# A nanobody interface with a clostridial FeoA-like protein

## The starting pose

The starting design was a 118-residue nanobody modelled against a ferrous iron transporter FeoA-like domain-containing protein from Clostridium. All structures and outcomes here were computed, not measured in an assay.

Target: MTIYNMKVGQTGTVRDIIGDPRLAKRLKALGCVKGTQVKIKLVAPLGDPILISFRGFDLAIRKNDAKNIYLNV

Starting design: QVQLQESGGGLVQPGGSLRLSCAASGSLSSDNYMGWYRQVPGKERELVATINSDGKANFADSARGRFTISRGNAKNTVYLQMNNLKPEDTAVYYCWSLRVYVPVQQTWGQGTQVTVSS

Numbering runs sequentially along each chain. The binder's CDR3 loop lay along a target strand, with Y101 and V104 forming backbone hydrogen bonds to target A60 and D58, respectively. The Y101 side chain sat among target L23, R26, I61, R62 and D65, and binder P103 rested on target F57. In CDR1, D31 formed salt bridges with target R26 and R62, while Y33 hydrogen-bonded to target D48. Binder L47 and N58 met the target loop at P45 and L46.

Each round changed the incumbent, the best design so far, and was judged against it.

## CDR3 and the target strand

Round 1 introduced L28I/S53G/V102I/P103T and was disfavored by the calculation. Of the replaced residues, only P103 had made a substantial contact, with target F57. Threonine may have loosened a loop that proline held rigid, but the variant could not be placed reliably on the target.

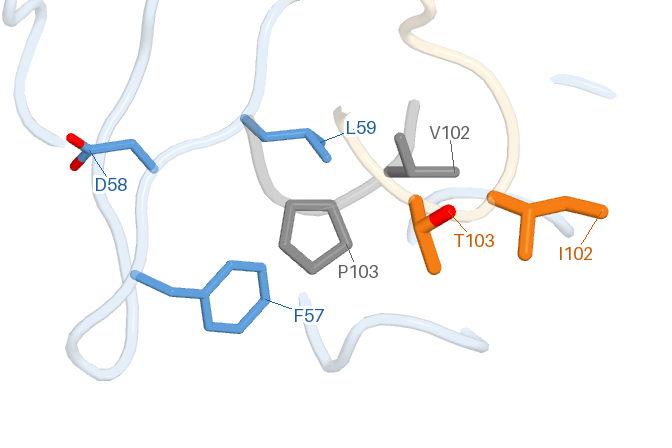
P103T and V102I near target F57, D58 and L59, overlaid on the incumbent's pose, with old side chains gray, new ones orange and target residues blue. These views use one predicted model apiece and draw its polar contacts as dashes; a bond that most other predictions lack is treated as absent in the text.

In round 2, Y33F/V100G/P103L/V104L came out behind in the prediction. Phenylalanine lacked the hydroxyl for a bond to target D48, and glycine removed the side chain that had covered target A60 and I61. Either loss could have mattered, and an uncertain pose left the leucines' roles unknown.

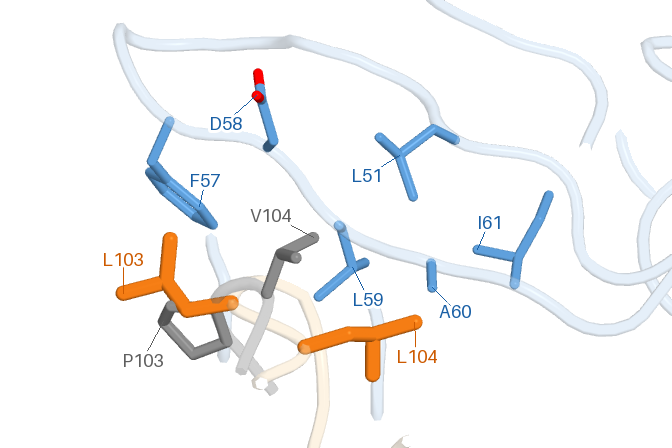
V104L and P103L overlaid on the incumbent's pose, near target L51, F57, D58 and L59.

Y101F/V104K, in round 3, was expected to hurt. Y101 had hydrogen-bonded to target D65 and the R62 backbone, and V104 had lain against target L51, L59 and A60. No dependable pose emerged, but removing a hydroxyl and putting a charge on a largely nonpolar patch were both plausible costs.

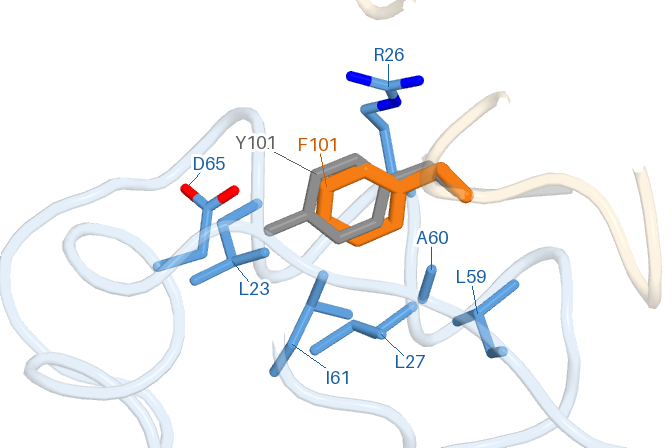
Y101F among target L23, R26, I61 and D65.

Round 4 tested N52F/Y101W, which came out about level in the prediction and was not kept. Tryptophan retained the backbone bond to target A60 and reached target L27, L30 and L59, but lost tyrosine's bonds to D65 and R62. Binder F52 leaned on target R62, whose salt bridge passed from binder D31 to D54. Added nonpolar contact may have offset the lost hydrogen bonds.

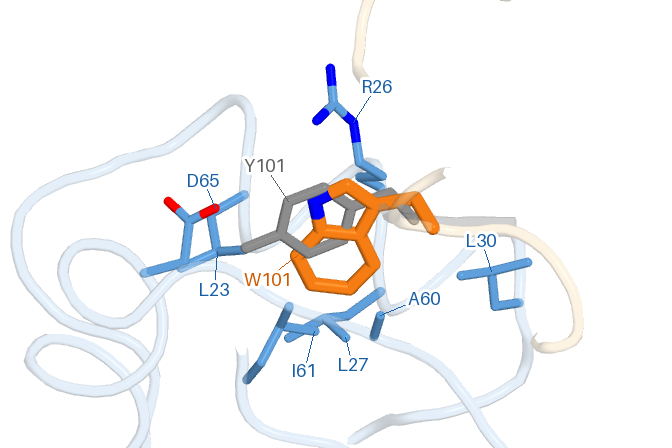
Y101W among target L23, R26, L27, L30 and D65.

With N58D/Y101T, the round 5 variant was predicted to bind more weakly. Threonine was probably too short to span the site between target L23 and D65, and aspartate put a charge where binder N58 had touched target L46. The new contacts could not be assigned.

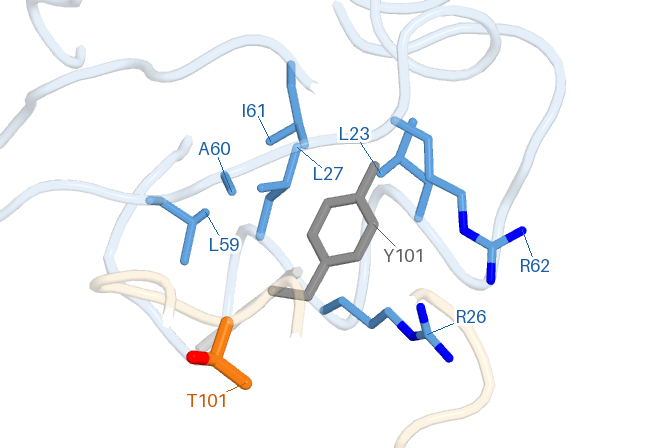
Y101T overlaid on the incumbent's pose, near target L23, R26, I61 and R62.

Round 6, N52D/A57T/V102I/Q105N, made little difference to the calculation, and the starting design remained the incumbent. Binder N52 and V102 had only grazed the target, while A57 and Q105 had no consistent contact. This suggested peripheral positions, although the variant's pose was uncertain.

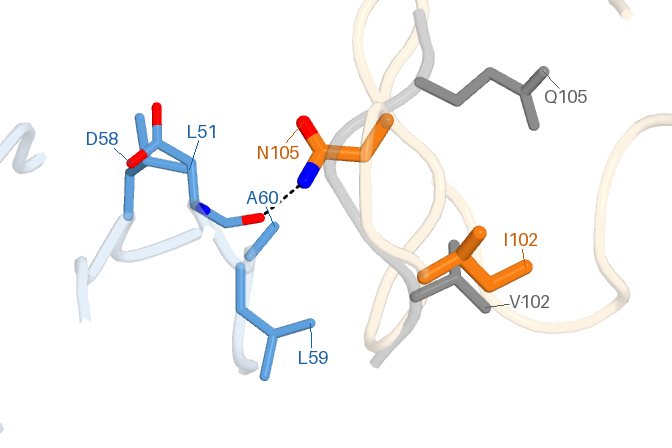
V102I and Q105N near target L51, D58, L59 and A60.

Round 7 introduced N58G/P103L/V104N/Q106E, which was favored by the calculation and became the incumbent. Where proline had touched only target F57, L103 also reached L30 and L59, a hydrophobic patch suited to leucine. N104 gave up valine's packing around target L51 and A60, but kept the backbone pairing with D58, added another hydrogen bond to that backbone and touched F57.

Binder L98 now met target L51, and binder T50 met P45. Against these gains, G58 only brushed the target loop, E106 sat near the like-charged target D58, and binder D31 and Y101 lost their links to target R26 and L23, respectively. Positions 103 and 104 offered a plausible explanation, but no change was isolated.

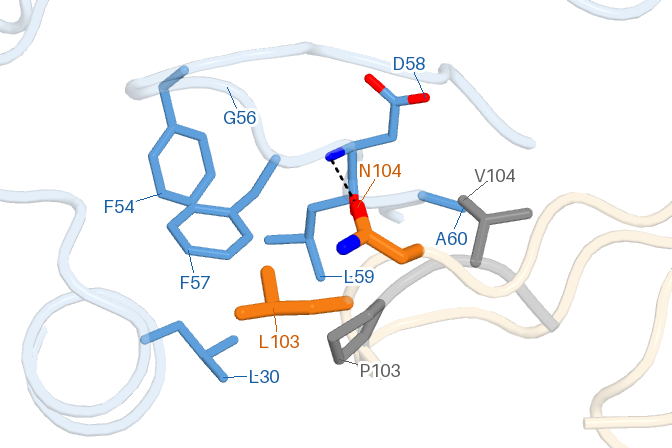
V104N and P103L against target L30, F54, F57, D58 and L59.

## The target's D48 loop and F57 patch

In round 8, Y33R/L103K came out far behind the new incumbent in the prediction. Y33 had lain against target D48 and P49, and L103 against the hydrophobic patch. Arginine might have been repelled by nearby target R62, and lysine's charge would be costly to bury, though no reliable pose supported either idea.

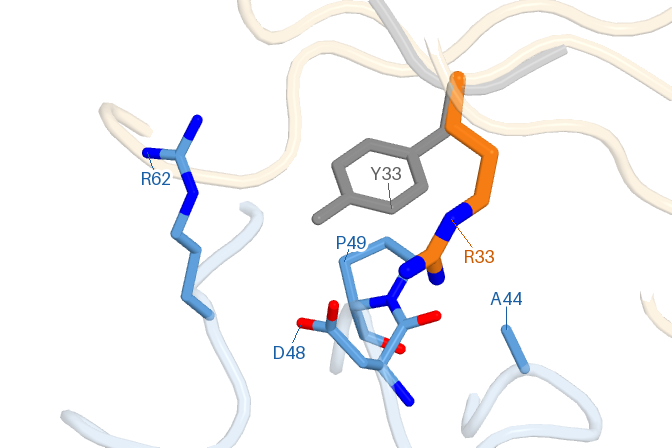
Y33R overlaid on the incumbent's pose, near target A44, D48, P49 and R62.

D31L/Y33F/G58K/Y101T, in round 9, was strongly disfavored by the calculation. It removed the groups behind the salt bridge to target R62 and the hydrogen bonds to target D48 and D65. Those losses probably added up, but the variant's placement was unresolved.

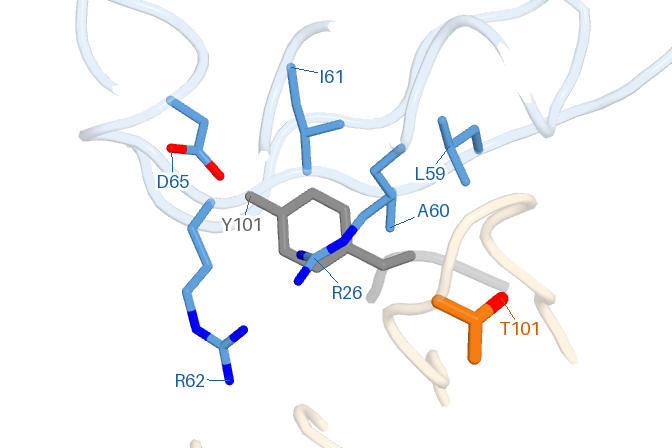
Y101T overlaid on the incumbent's pose, near target R26, I61, R62 and D65.

Round 10 tested A57S/L103Q, which was predicted to bind more weakly. Serine, like alanine, only skimmed target L46. Glutamine kept target F57 but lost L30 and L59, and neighbouring binder N104 lost its hydrogen bonds to target D58. Leucine may therefore have both filled the patch and steadied the strand pairing.

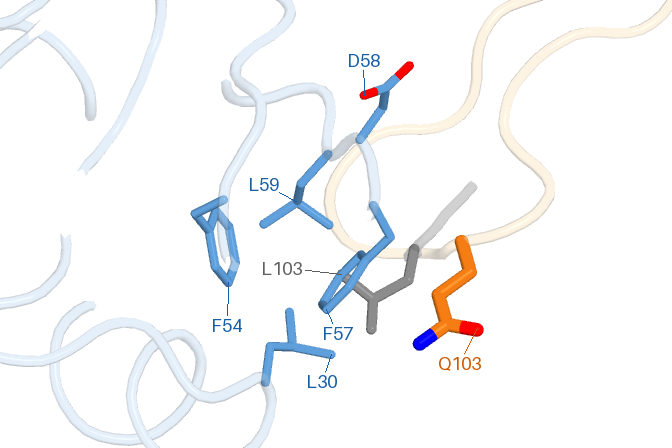
L103Q beside target L30, F54, F57, D58 and L59.

In round 11, Y33F/L98A was expected to hurt. F33 still lay against target D48 and P49 but made no hydrogen bond. A98 lost target L51 and scarcely reached A60. Both changes trimmed away an interaction, and a new contact between binder L47 and target A44 apparently did not compensate.

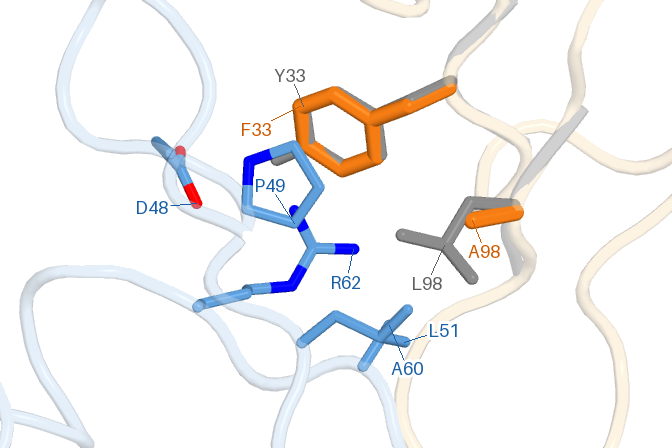
Y33F and L98A near target D48, P49, L51 and A60.

Y33I/L98F fell far behind in the prediction for round 12. Isoleucine offered neither tyrosine's ring nor its hydroxyl to target D48 and P49, and phenylalanine may have crowded the space by target L51 and A60. Without a trustworthy pose, both explanations remained tentative.

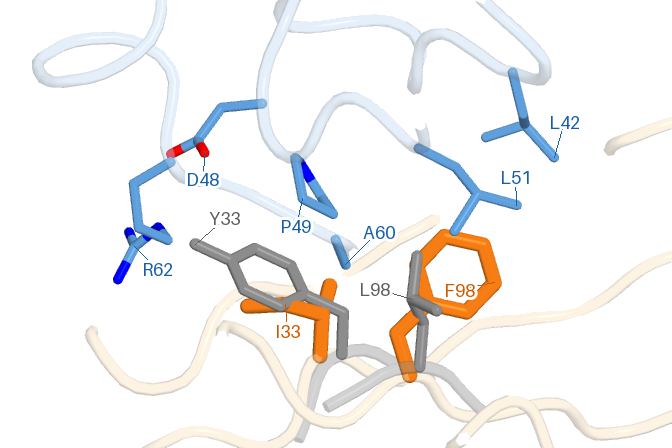
L98F and Y33I near target L42, D48, P49, L51 and A60.

Round 13 tested N32E/L98V, which came out ahead in the prediction and was carried forward. E32, like asparagine before it, made no lasting contact, and V98 kept leucine's partners, target L51 and A60. Binder E106 gained a salt bridge to target K41 and contact with L51. The smaller valine may have let the loop settle differently, but the changed residues' own contacts did not explain the gain.

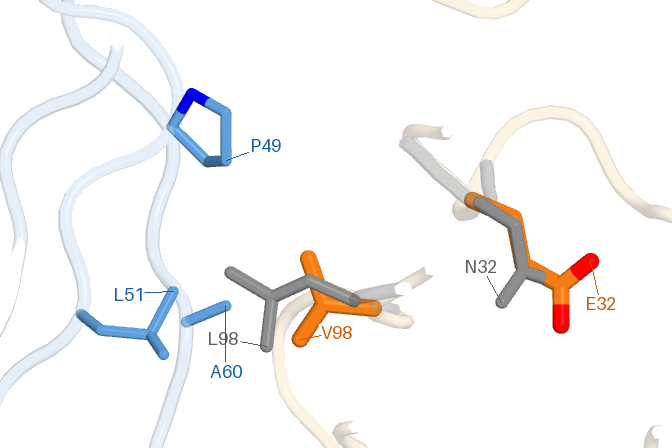
L98V and N32E with target P49, L51 and A60.

## Aromatic contacts and the CDR3 flanks

With Y33L/Y101F, the round 14 variant was predicted to bind much more weakly. Both tyrosine hydroxyls were gone, and with them the means of bonding to target D48 and D65. The pose was uncertain, but the outcome fitted a need for hydrogen-bond donors facing these acidic residues.

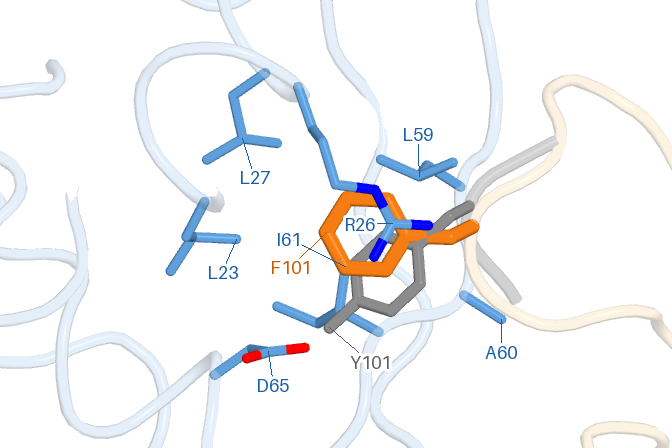
Y101F among target L23, R26, I61 and D65.

Round 15, A57P/L103D, was heavily disfavored by the calculation. Aspartate placed a charge where leucine had covered target L30, F57 and L59. Binder A57 had hardly touched the target, although proline there could have distorted CDR2. No reliable pose distinguished these possibilities.

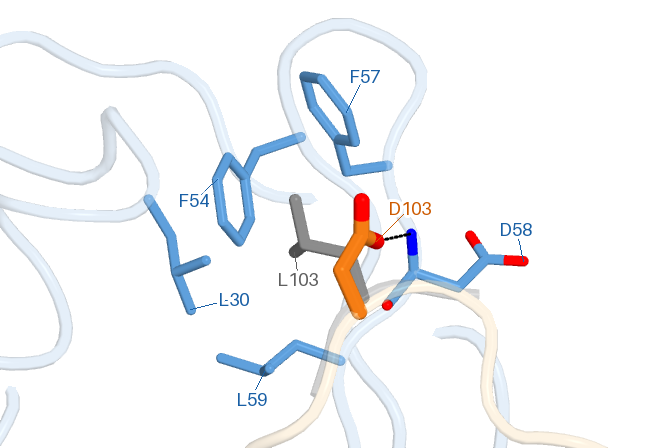
L103D beside target L30, F54, F57, D58 and L59.

In round 16, V100W/Y101W came out far behind in the prediction. W100 kept valine's contacts and added target D48 and P49, while W101 again traded side-chain hydrogen bonds for wider packing. Because Y101W had been tolerated alongside N52F in round 4, the bulk at position 100, or of two adjacent tryptophans, was the likelier problem. The added contacts gave no sign of the penalty.

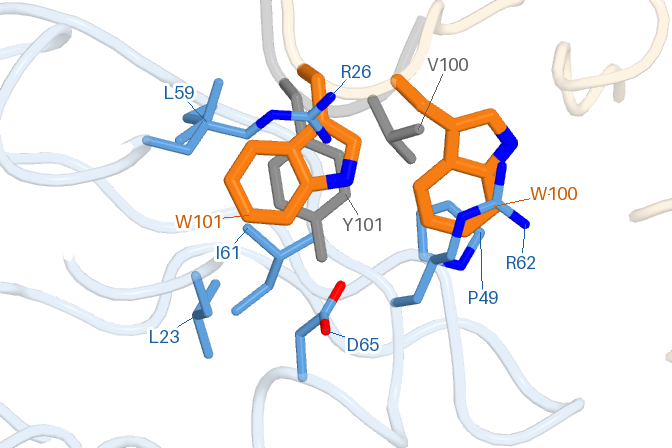
Y101W and V100W among target L23, R26, P49, R62 and D65.

Y33E/T50V, in round 17, was expected to hurt substantially. E33 kept target P49 and formed a salt bridge with R62, but lost tyrosine's packing and hydrogen bond with D48. V50 touched target P45 as threonine had, and binder V100 exchanged target I61 for P49. The salt bridge may not have repaid the cost of bringing a carboxylate near target D48.

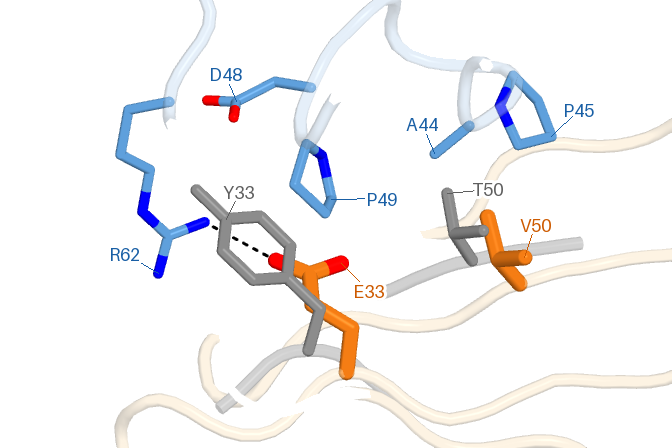
Y33E and T50V near target P45, D48, P49 and R62.

Round 18 combined G58K/L103D and was strongly disfavored by the calculation. Lysine added bulk and charge beside target P45 and L46, and aspartate again replaced leucine at the hydrophobic patch. The pose was unresolved, but the parallel with round 15 cast suspicion on the shared L103D.

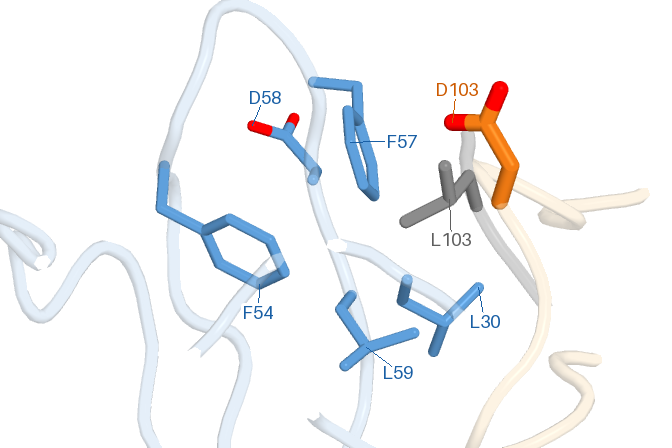
L103D near target L30, F54, F57, D58 and L59.

With R99K/Q105G, the round 19 variant was predicted to bind much more tightly and became the incumbent. K99 only grazed target A60, as arginine had, and G105 brushed target D58 where glutamine had made no regular contact. Binder L47 gained target L42 and Y101 regained L23, while L103 lost target L59. These small shifts did not explain so large a gain. Glycine may have eased the CDR3 backbone into place, but its effect was not separated from lysine's.

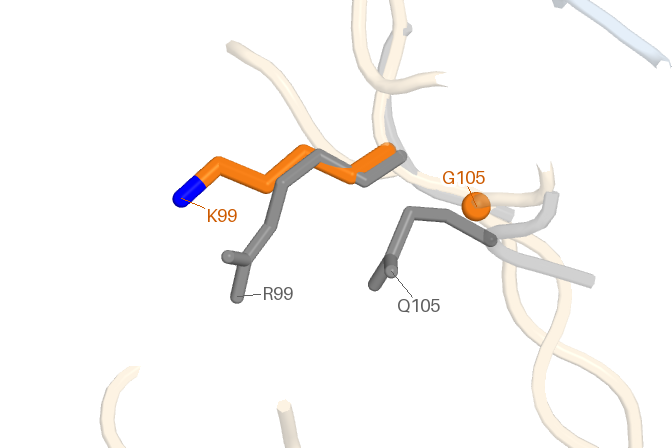
R99K and Q105G, with no target residue close enough to be drawn.

## The interface as a whole

The round 19 design was the best overall and came out far ahead of the start in the prediction. It carried N32E/N58G/L98V/R99K/P103L/V104N/Q105G/Q106E, and its interface was modelled with confidence.

Final design: QVQLQESGGGLVQPGGSLRLSCAASGSLSSDEYMGWYRQVPGKERELVATINSDGKAGFADSARGRFTISRGNAKNTVYLQMNNLKPEDTAVYYCWSVKVYVLNGETWGQGTQVTVSS

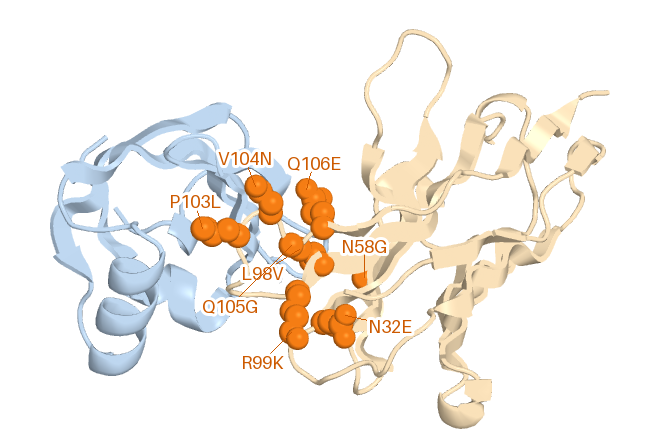
The final complex, with the target pale blue, the binder pale orange and side chains that differ from the start as orange spheres.

Because changes always came in groups, preferences at single positions were inferences. The predictions favored a CDR3 paired with the target backbone at D58 and A60, through binder N104 and Y101. They favored tyrosines at binder positions 33 and 101, each supplying a ring for packing and a hydroxyl for target D48 or D65, and leucine at 103 for the hydrophobic patch around target L30, F54 and F57. Compact valines suited binder positions 98 and 100 over target A60, and K99 with G105 was favored despite little direct contact. Binder D31 kept its salt bridge to target R62, while L47, T50 and W96 covered the target surface from L42 to P45.

The predictions disfavored designs that replaced binder Y33, put phenylalanine or threonine at 101, placed a polar or charged residue at 103, or used very small or aromatic residues at 98 or 100.